The site on this putative pre-16S rRNA nuclease from Candidatus Woesebacteria poses a mixed chemical problem. Its loops and helices present nonpolar side chains, which favor burial, beside charged groups and backbone that need polar partners once water is displaced. Here an 82-residue minibinder has to accommodate both.

Target: MTILCIDYGERKLGIAISRGFLAEPIAVLQNVSSSSVVEKLRGIVDREEVSEILVGLAEGTVADAQQRFGEDLQHAVNVPVKFVDETLSTKDAQAKAIEAGIPQKKRHEMEDAYAAAIILQNYLESQAGV

Starting binder: QSKKMSLSEYMDGIDIDSESFHINLVFLTNYVEKSGNEEDIREAIAFLRKMFKKVDDEETREFLRELIKELEEEERKLEAKQ

The two are predicted to dock like this:
Amino acid sequence: MTILCIDYGERKLGIAISRGFLAEPIAVLQNVSSSSVVEKLRGIVDREEVSEILVGLAEGTVADAQQRFGEDLQHAVNVPVKFVDETLSTKDAQAKAIEAGIPQKKRHEMEDAYAAAIILQNYLESQAGV
Amino acid sequence: QSKKMSLSEYMDGIDIDSESFHINLVFLTNYVEKSGNEEDIREAIAFLRKMFKKVDDEETREFLRELIKELEEEERKLEAKQ
């Protein structure tokens, strides 16, 4: 079962994937246009045989853009697109640990992909609970 | 039938040669800290020390030292509650 997770932003998207129990950050895409981004994601879905897509929902005005993106993506793919809530307490703890542990030179280039991996990992752990 | 990942399966999934190595170590430490289980924390510390001996990169060694220090502090906090 392969799950793709997207941290959508107006400028960039972070992409993570899981084939099992550990999330892996795989890419950051520039958000040049909605149609260009959706087409690239269709390619990833087909190539990686993705079975489910998660889109993170932040709080505030960013959530509107993420929701519109998820709806557009759902029309373009044949797999379920689900929204996952980004709880601040969980995200804050993991973001702090990542800043302390990830080498600075990689952090700037892949930051959004790491954010997607955190969202995906929390989802995987929530599904594995009681 | 439970889908809960055991700590052993978590650690077996961490690949020292993967580009995901650092973030998977963060996932491991977060997992054991959330559990509040002293034995899980001790096992994770042992695993991190094993990884420390295998890596050549000084930046990664420093990262591992920081994670070990965090888990040792958490272990002490849990022992104090007994």
């Amino acid at each position: 079962m392969t799950i793709l997770c997207i941290d959508y932003g107006e400028r960039k998207l972070g992409i993570a994937i899981s084939r099992g129990f550990l999330a892996e950050p795989i890419a950051v895409l520039q958000n040049v246009s909605s149609s260009s981004v959706v087409e690239k994601l269709r390619g990833i879905v087909d190539r990686e045989e993705v079975s489910e897509i998660l889109v993170g929902l932040a709080e505030g005005t960013v959530a509107d853009a993420q929701q519109r993106f998820g709806e557009d993506l759902q029309h373009a793919v044949n797999v379920p697109v689900k929204f996952v809530d980004e709880t601040l307490s969980t995200k804050d703890a993991q973001a702090k640990a990542i800043e302390a542990g990830i080498p600075q030179k990689k952090r700037h280039e892949m930051e959004d992909a790491y954010a997607a991996a955190i969202i995906l990992q929390n989802y995987l752990e929530s599904q594995a609970g009681v | 039938q439970s889908k809960k990942m055991s700590l052993s399966e978590y650690m077996d999934g961490i690949d020292i040669d993967s580009e995901s190595f650092h973030i998977n170590l963060v996932f491991l430490t977060n997992y054991v800290e959330k559990s509040g289980n002293e034995e899980d924390i001790r096992e994770a510390i042992a695993f991190l020390r094993k990884m420390f001996k295998k890596v050549d990169d000084e930046e990664t060694r420093e990262f591992l030292r920081e994670l070990i220090k965090e888990l040792e502090e958490e272990e002490r906090k849990l022992e104090a509650k007994q």

Every structure and every verdict on binding below is computed, not measured. Each trial makes one or two replacements in the current lead, which is initially the starting binder.

## Trial 1: position 26

The V26I variant shows essentially unchanged predicted binding. In the binder's second helix, V26 only grazes target A97, while isoleucine, one carbon larger, packs against A97 and I102. The extra nonpolar contact brings no evident benefit, and the current lead stays.

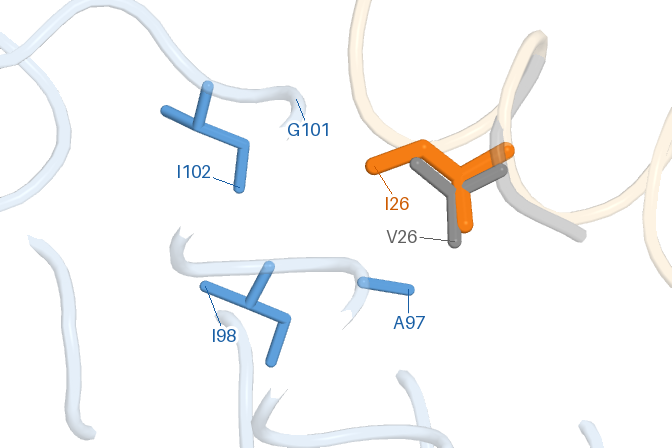
V26I near target A97, I98, G101 and I102, with the old side chain gray, the new one orange and target residues blue. These views use one predicted model apiece and draw its polar contacts as dashes; only those that persist from model to model count as bonds in the text.

## Trial 2: positions 26 and 66

With V26I and E66K together, predicted binding holds level. I26 again reaches target A97 and I102. In the binder's fourth helix, E66 has no lasting partner, and lysine merely brushes target E99 and A100, without forming a salt bridge. Neither replacement is kept.

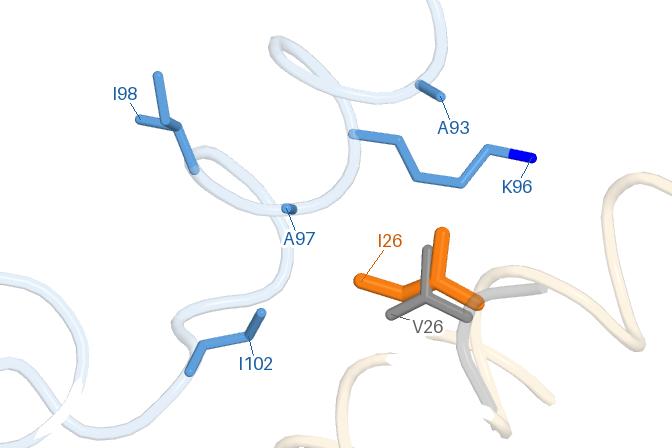
V26I with target A93, K96, A97, I98 and I102.

## Trial 3: positions 4 and 66

K4I with E66M seems not to matter for predicted binding. In the binder's opening loop, isoleucine skims target A128 just as lysine does. M66 gains packing on target A100, but binder N24 loses its hydrogen bond to the target's A23 backbone. Gain and loss may offset each other, and the pair is dropped.

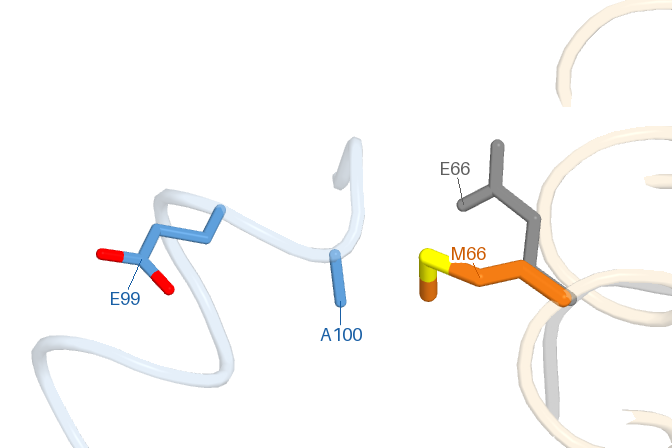
E66M beside target E99 and A100.

## Trial 4: positions 24 and 66

The N24D, E66I variant shows reduced predicted binding and is rejected. In the current lead, N24 of the second helix rests on target L22 and hydrogen-bonds to the A23 backbone. Aspartate adds charge and cannot donate a hydrogen bond, a plausible liability. However, the variant has no reliable modelled placement, and I66 may share the blame.

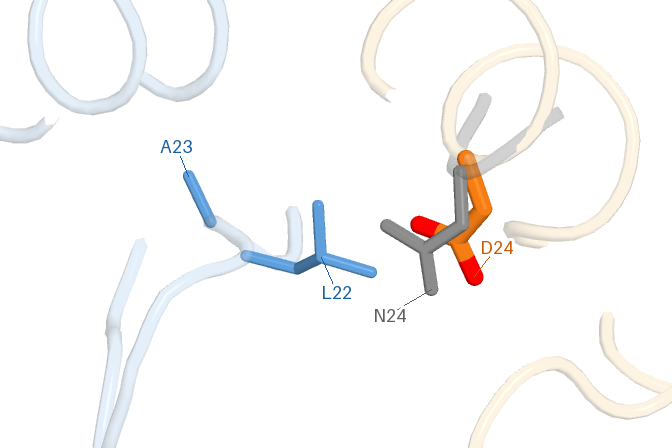
N24D beside target L22 and A23.

## Trial 5: position 20

For S20A, predicted binding stays about where it is. Serine, in the second helix, lightly touches the target strand at E24 and P25, while alanine packs on E24. The hydroxyl appears dispensable, but removing it earns nothing, so serine remains.

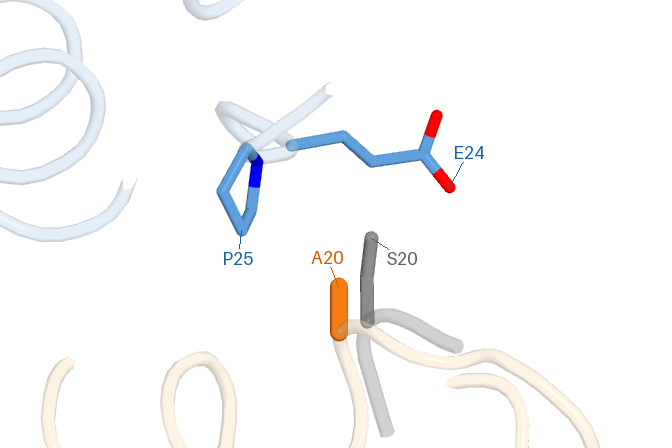
S20A beside target E24 and P25.

## Trial 6: positions 4 and 5

K4R with M5Q appears to make little difference to predicted binding. The binder's opening loop gives up both K4's faint contact with target A128 and M5's packing on target F21. That tolerance suggests the loop contributes little at this stage. The current lead is retained.

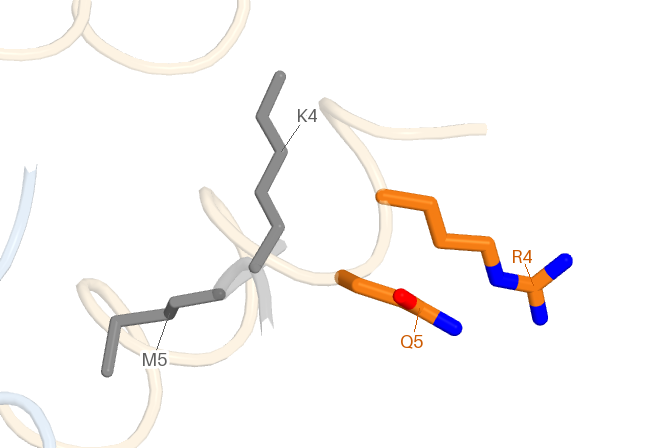
M5Q and K4R, with the old binder laid onto the new pose and no target residue near enough to draw.

## Trial 7: position 59

The E59R variant shows much the same predicted binding. E59, in the fourth helix, lies against target P103, whereas arginine brings positive charge close to target R107. The binder shifts: its H22 gains packing and a backbone hydrogen bond at target G101, while its Y10 and N24 lose their hydrogen bonds. These changes may balance, and E59 stays.

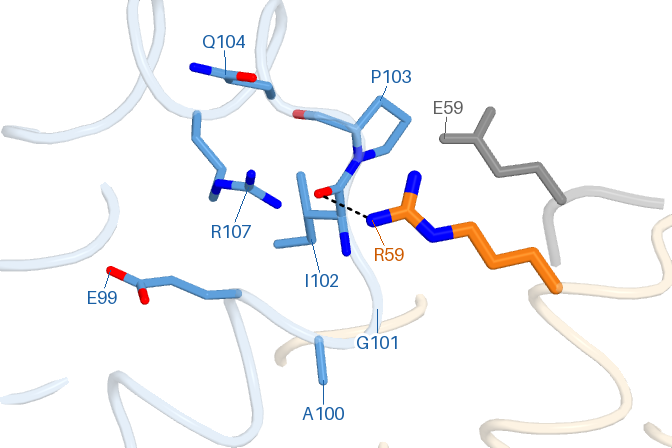
E59R near target G101, I102, P103 and R107.

## Trial 8: position 59

With E59Y, predicted binding again holds steady. Tyrosine packs on target G101 in place of glutamate's contact with P103. Acidic, basic and aromatic side chains all fare alike, suggesting that this position is permissive. Tyrosine is not adopted.

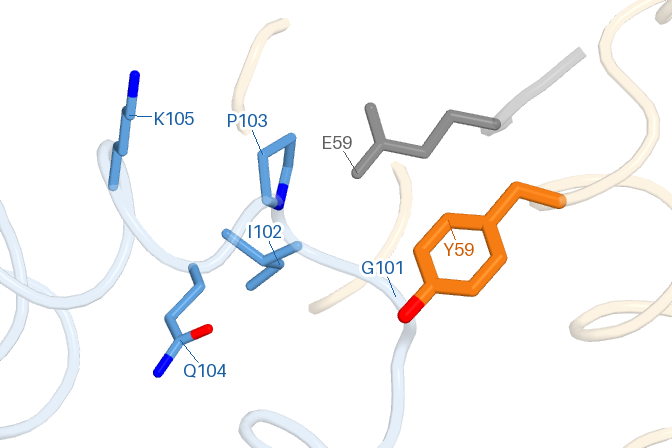
E59Y along the target segment from G101 to K105.

## Trial 9: positions 5 and 10

M5E with Y10N seems neutral for predicted binding. Y10, in the binder's first helix, packs on target L22 and hydrogen-bonds to Q121 and E125. The smaller asparagine instead sits against target G20, F21 and L22 and bonds to the F21 backbone, while position 5 trades F21 for G20. Tyrosine's hydrogen bonds look replaceable, but the current lead stands.

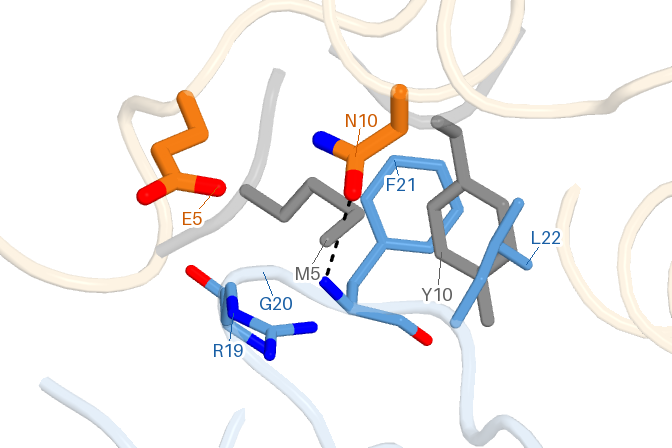
Y10N and M5E near target R19, G20, F21 and L22, with the old binder laid onto the new pose.

## Trial 10: positions 26 and 63

The V26I, F63L variant shows no real change in predicted binding and is set aside. I26 packs on target A97 and A100. In the fourth helix, leucine settles against A100, which phenylalanine only grazes, while binder N24 loses its hydrogen bond to the target backbone. Added packing on this flank again yields no net gain.

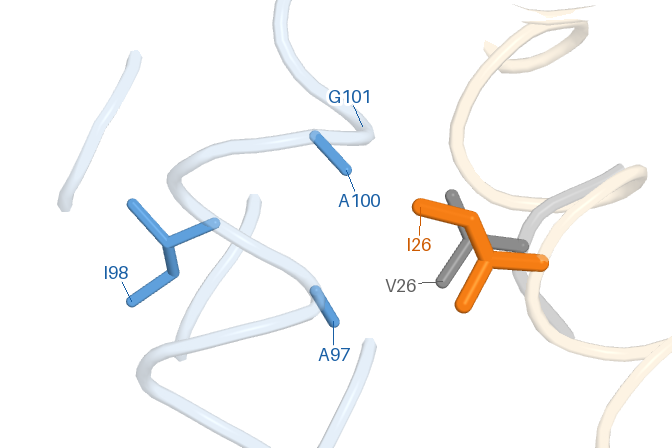
V26I with target A97, I98, A100 and G101.

## Trial 11: positions 23 and 63

With I23N and F63Y, predicted binding deteriorates sharply. I23, in the second helix, normally nestles against target P25 and Y114, whose rings suit a branched hydrocarbon. A polar amide there probably pays for shedding water with little in return. The variant cannot be placed with confidence, and Y63 may contribute too. Both are discarded.

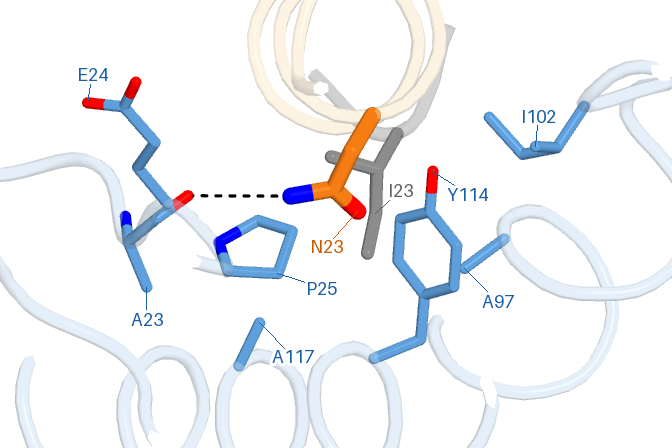
I23N among target A23, P25, Y114 and A117.

## Trial 12: positions 27 and 59

F27E with E59R seems to hurt predicted binding, and the pair is rejected. The ring of F27, in the second helix, lies against target A23, A117, I118 and Q121. The variant has no dependable modelled arrangement, but E59R alone is neutral, which points to F27E. A carboxylate is probably a poor match for this largely nonpolar patch.

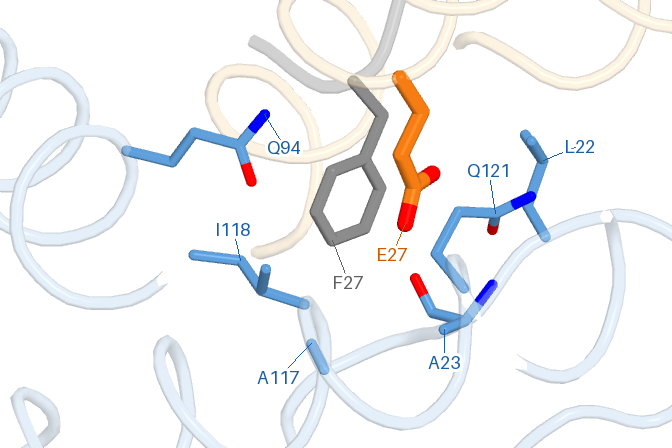
F27E facing target A23, A117, I118 and Q121.

## Trial 13: positions 10 and 66

The Y10L, E66K variant shows improved predicted binding and becomes the current lead. Leucine keeps the packing on target L22 while giving up tyrosine's hydrogen bonds to Q121 and E125, and binder V26 gains contact with target I98. K66 has no steady partner. A compact hydrocarbon may suit L22 better, though neither replacement is tested alone.

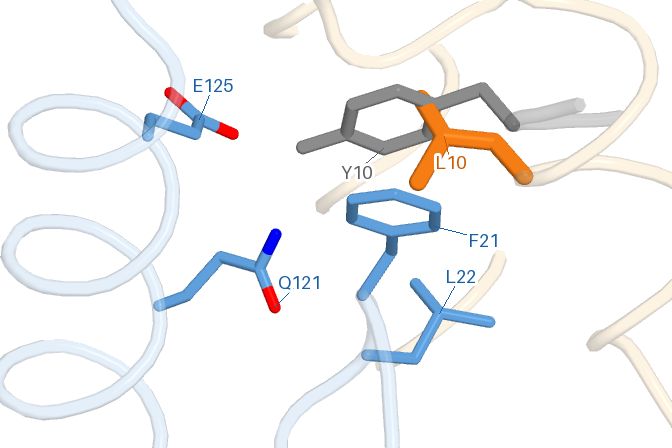
Y10L with target F21, L22, Q121 and E125.

## Trial 14: positions 4 and 9

For K4W with E9W, predicted binding is roughly unaltered. W4 finds no stable contact, and W9, in the first helix, packs on target F21 as glutamate does. The binder shifts, gaining a salt bridge from its E70 to target K96 but losing V26's contact with target I98. The large rings offer no clear advantage and are dropped.

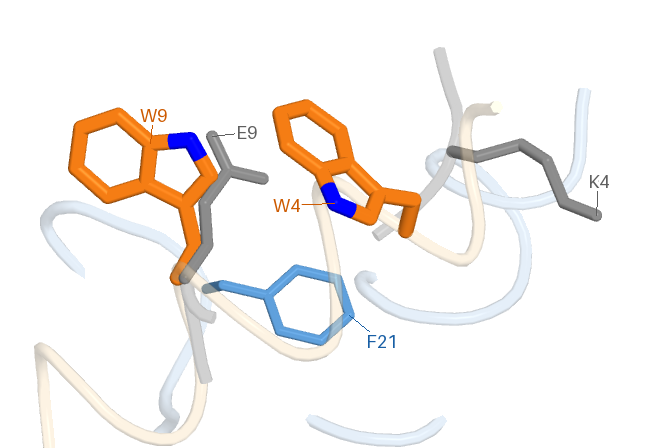
K4W and E9W with target F21, the old binder laid onto the new pose.

## Trial 15: position 27

F27L seems to weaken predicted binding. In the current lead, phenylalanine spans target L22, A23, A117, I118 and Q121, but leucine reaches only I118 and Q121. The binder moves, losing packing at target I98 and G101, and new salt bridges from its E33 and E70 to target K96 do not compensate. Nonpolar character alone seems insufficient without the ring's breadth, so F27 stays.

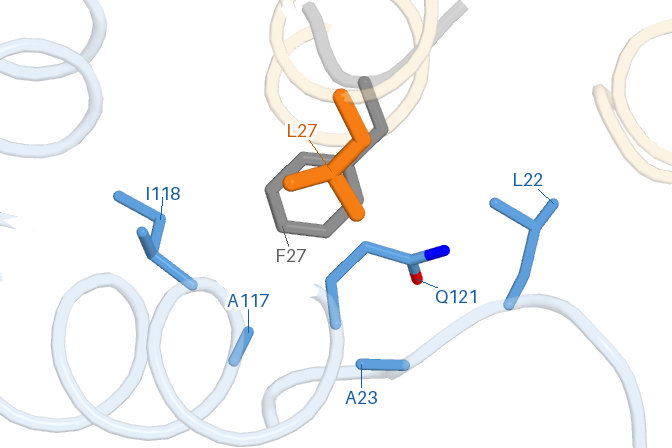
F27L facing target L22, A23, A117, I118 and Q121.

## Trial 16: positions 27 and 70

The F27N, E70D variant shows greatly reduced predicted binding and is discarded. It has no trustworthy modelled position on the target. E70, in the fourth helix, has no steady contact in the current lead, so suspicion falls mainly on N27. A small polar side chain would leave phenylalanine's patch poorly covered, although this pairing cannot prove the point.

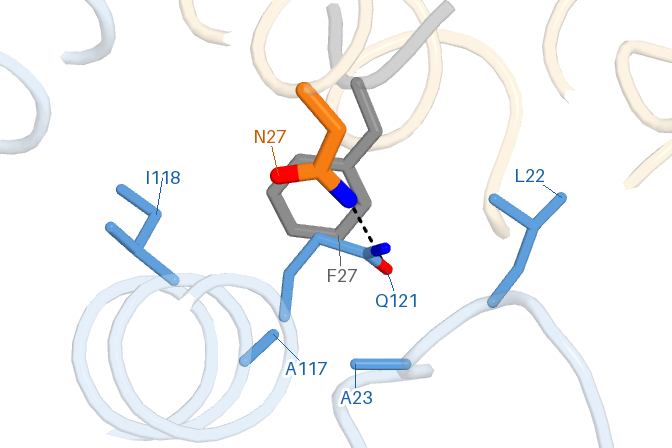
F27N facing target L22, A23, A117, I118 and Q121.

## Trial 17: positions 9 and 59

With E9L and E59D, predicted binding improves, and both enter the current lead. Leucine, like glutamate, packs on target F21, but offers the ring an uncharged hydrocarbon surface. The shorter D59 loses contact with target P103. Leucine is a plausible source of the gain, but it is not isolated, and the neutral result with W9 cautions that not every hydrophobic residue helps.

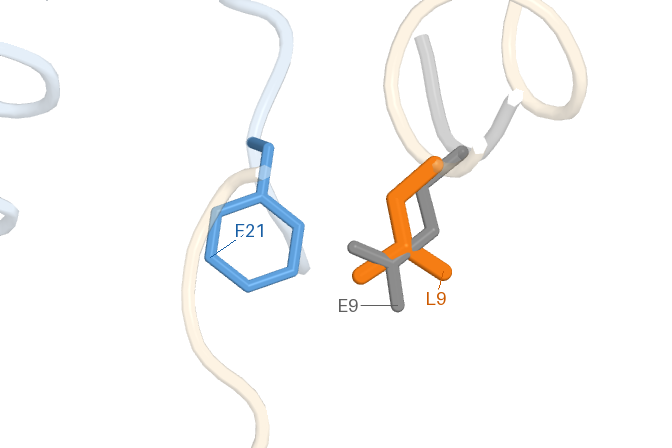
E9L beside target F21.

## Trial 18: position 20

S20Q seems to leave predicted binding as it is. Serine now packs on target E24, whereas the longer glutamine only skims E24 and P25. The binder shifts, gaining contacts at target A93, A97 and A100 while its M5 leaves target F21, L124 and E125. This looks like an even trade, and serine is kept.

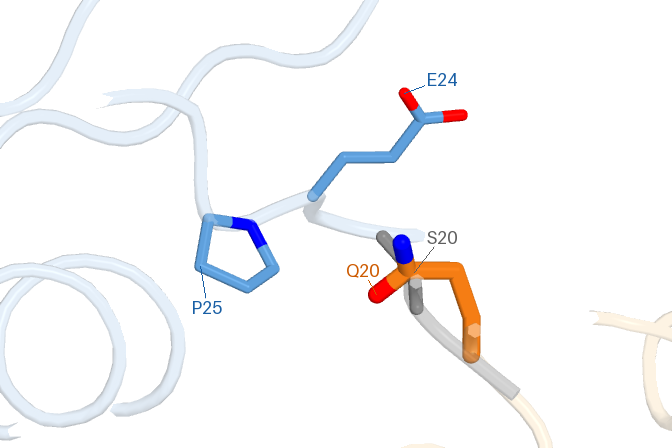
S20Q beside target E24 and P25.

## Trial 19: position 13

The G13E variant shows stronger predicted binding and becomes the current lead. Glycine, in the first helix, scarcely reaches target L22. Glutamate packs along target G20, F21 and L22 and hydrogen-bonds to the backbone of F21 and L22. Its carboxylate probably accepts these bonds from the loop's amide groups, and replacing glycine may also steady the helix.

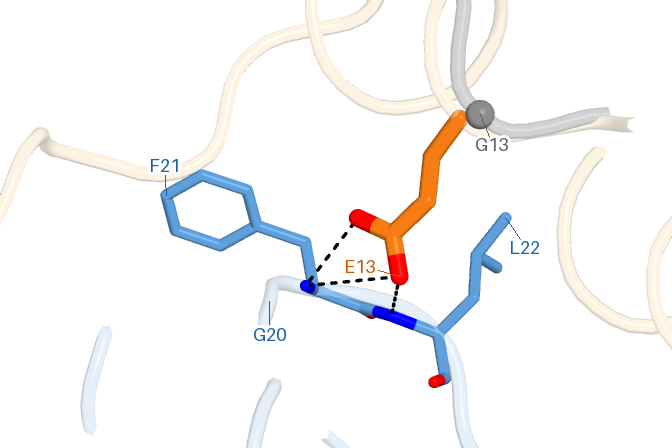
G13E against target G20, F21 and L22.

## What the target asks of a binder

The best design overall carries E9L, Y10L, G13E, E59D and E66K. It is predicted to bind far better than the starting binder, with a confidently modelled interface.

Final binder: QSKKMSLSLLMDEIDIDSESFHINLVFLTNYVEKSGNEEDIREAIAFLRKMFKKVDDEDTREFLRKLIKELEEEERKLEAKQ

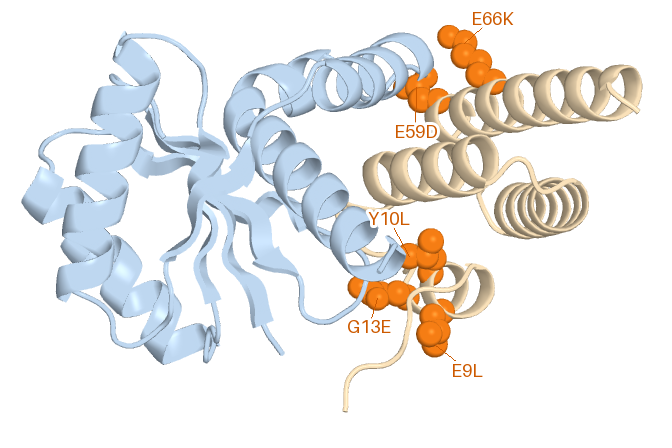
The whole final complex, with the target pale blue, the binder pale orange and side chains that differ from the start as orange spheres.

The predictions favor a binder that covers the target's G20 to A23 loop and satisfies its backbone. Leucines at binder positions 9 and 10 meet target F21 and L22, helped by binder M5 and I14, although each leucine arrives with a second replacement. Glutamate at position 13, the only gain traced to a single replacement, supplies both packing and backbone hydrogen bonds.

On the second helix, the predictions favor a broad aromatic ring at position 27, against target L22, A23, A117, I118 and Q121. On less direct evidence, they also favor a nonpolar side chain at 23 against target P25 and Y114, and a neutral amide at 24 for the target's A23 backbone. Binder K34 pairs with target E125, but its contribution is untested.

The changes to avoid are a smaller or polar residue at 27 and, probably, a polar one at 23 or a negative charge at 24. Binder positions 4, 20, 26, 59 and 66 appear tolerant, and extra packing around target A97 to I102 brings no predicted gain in itself.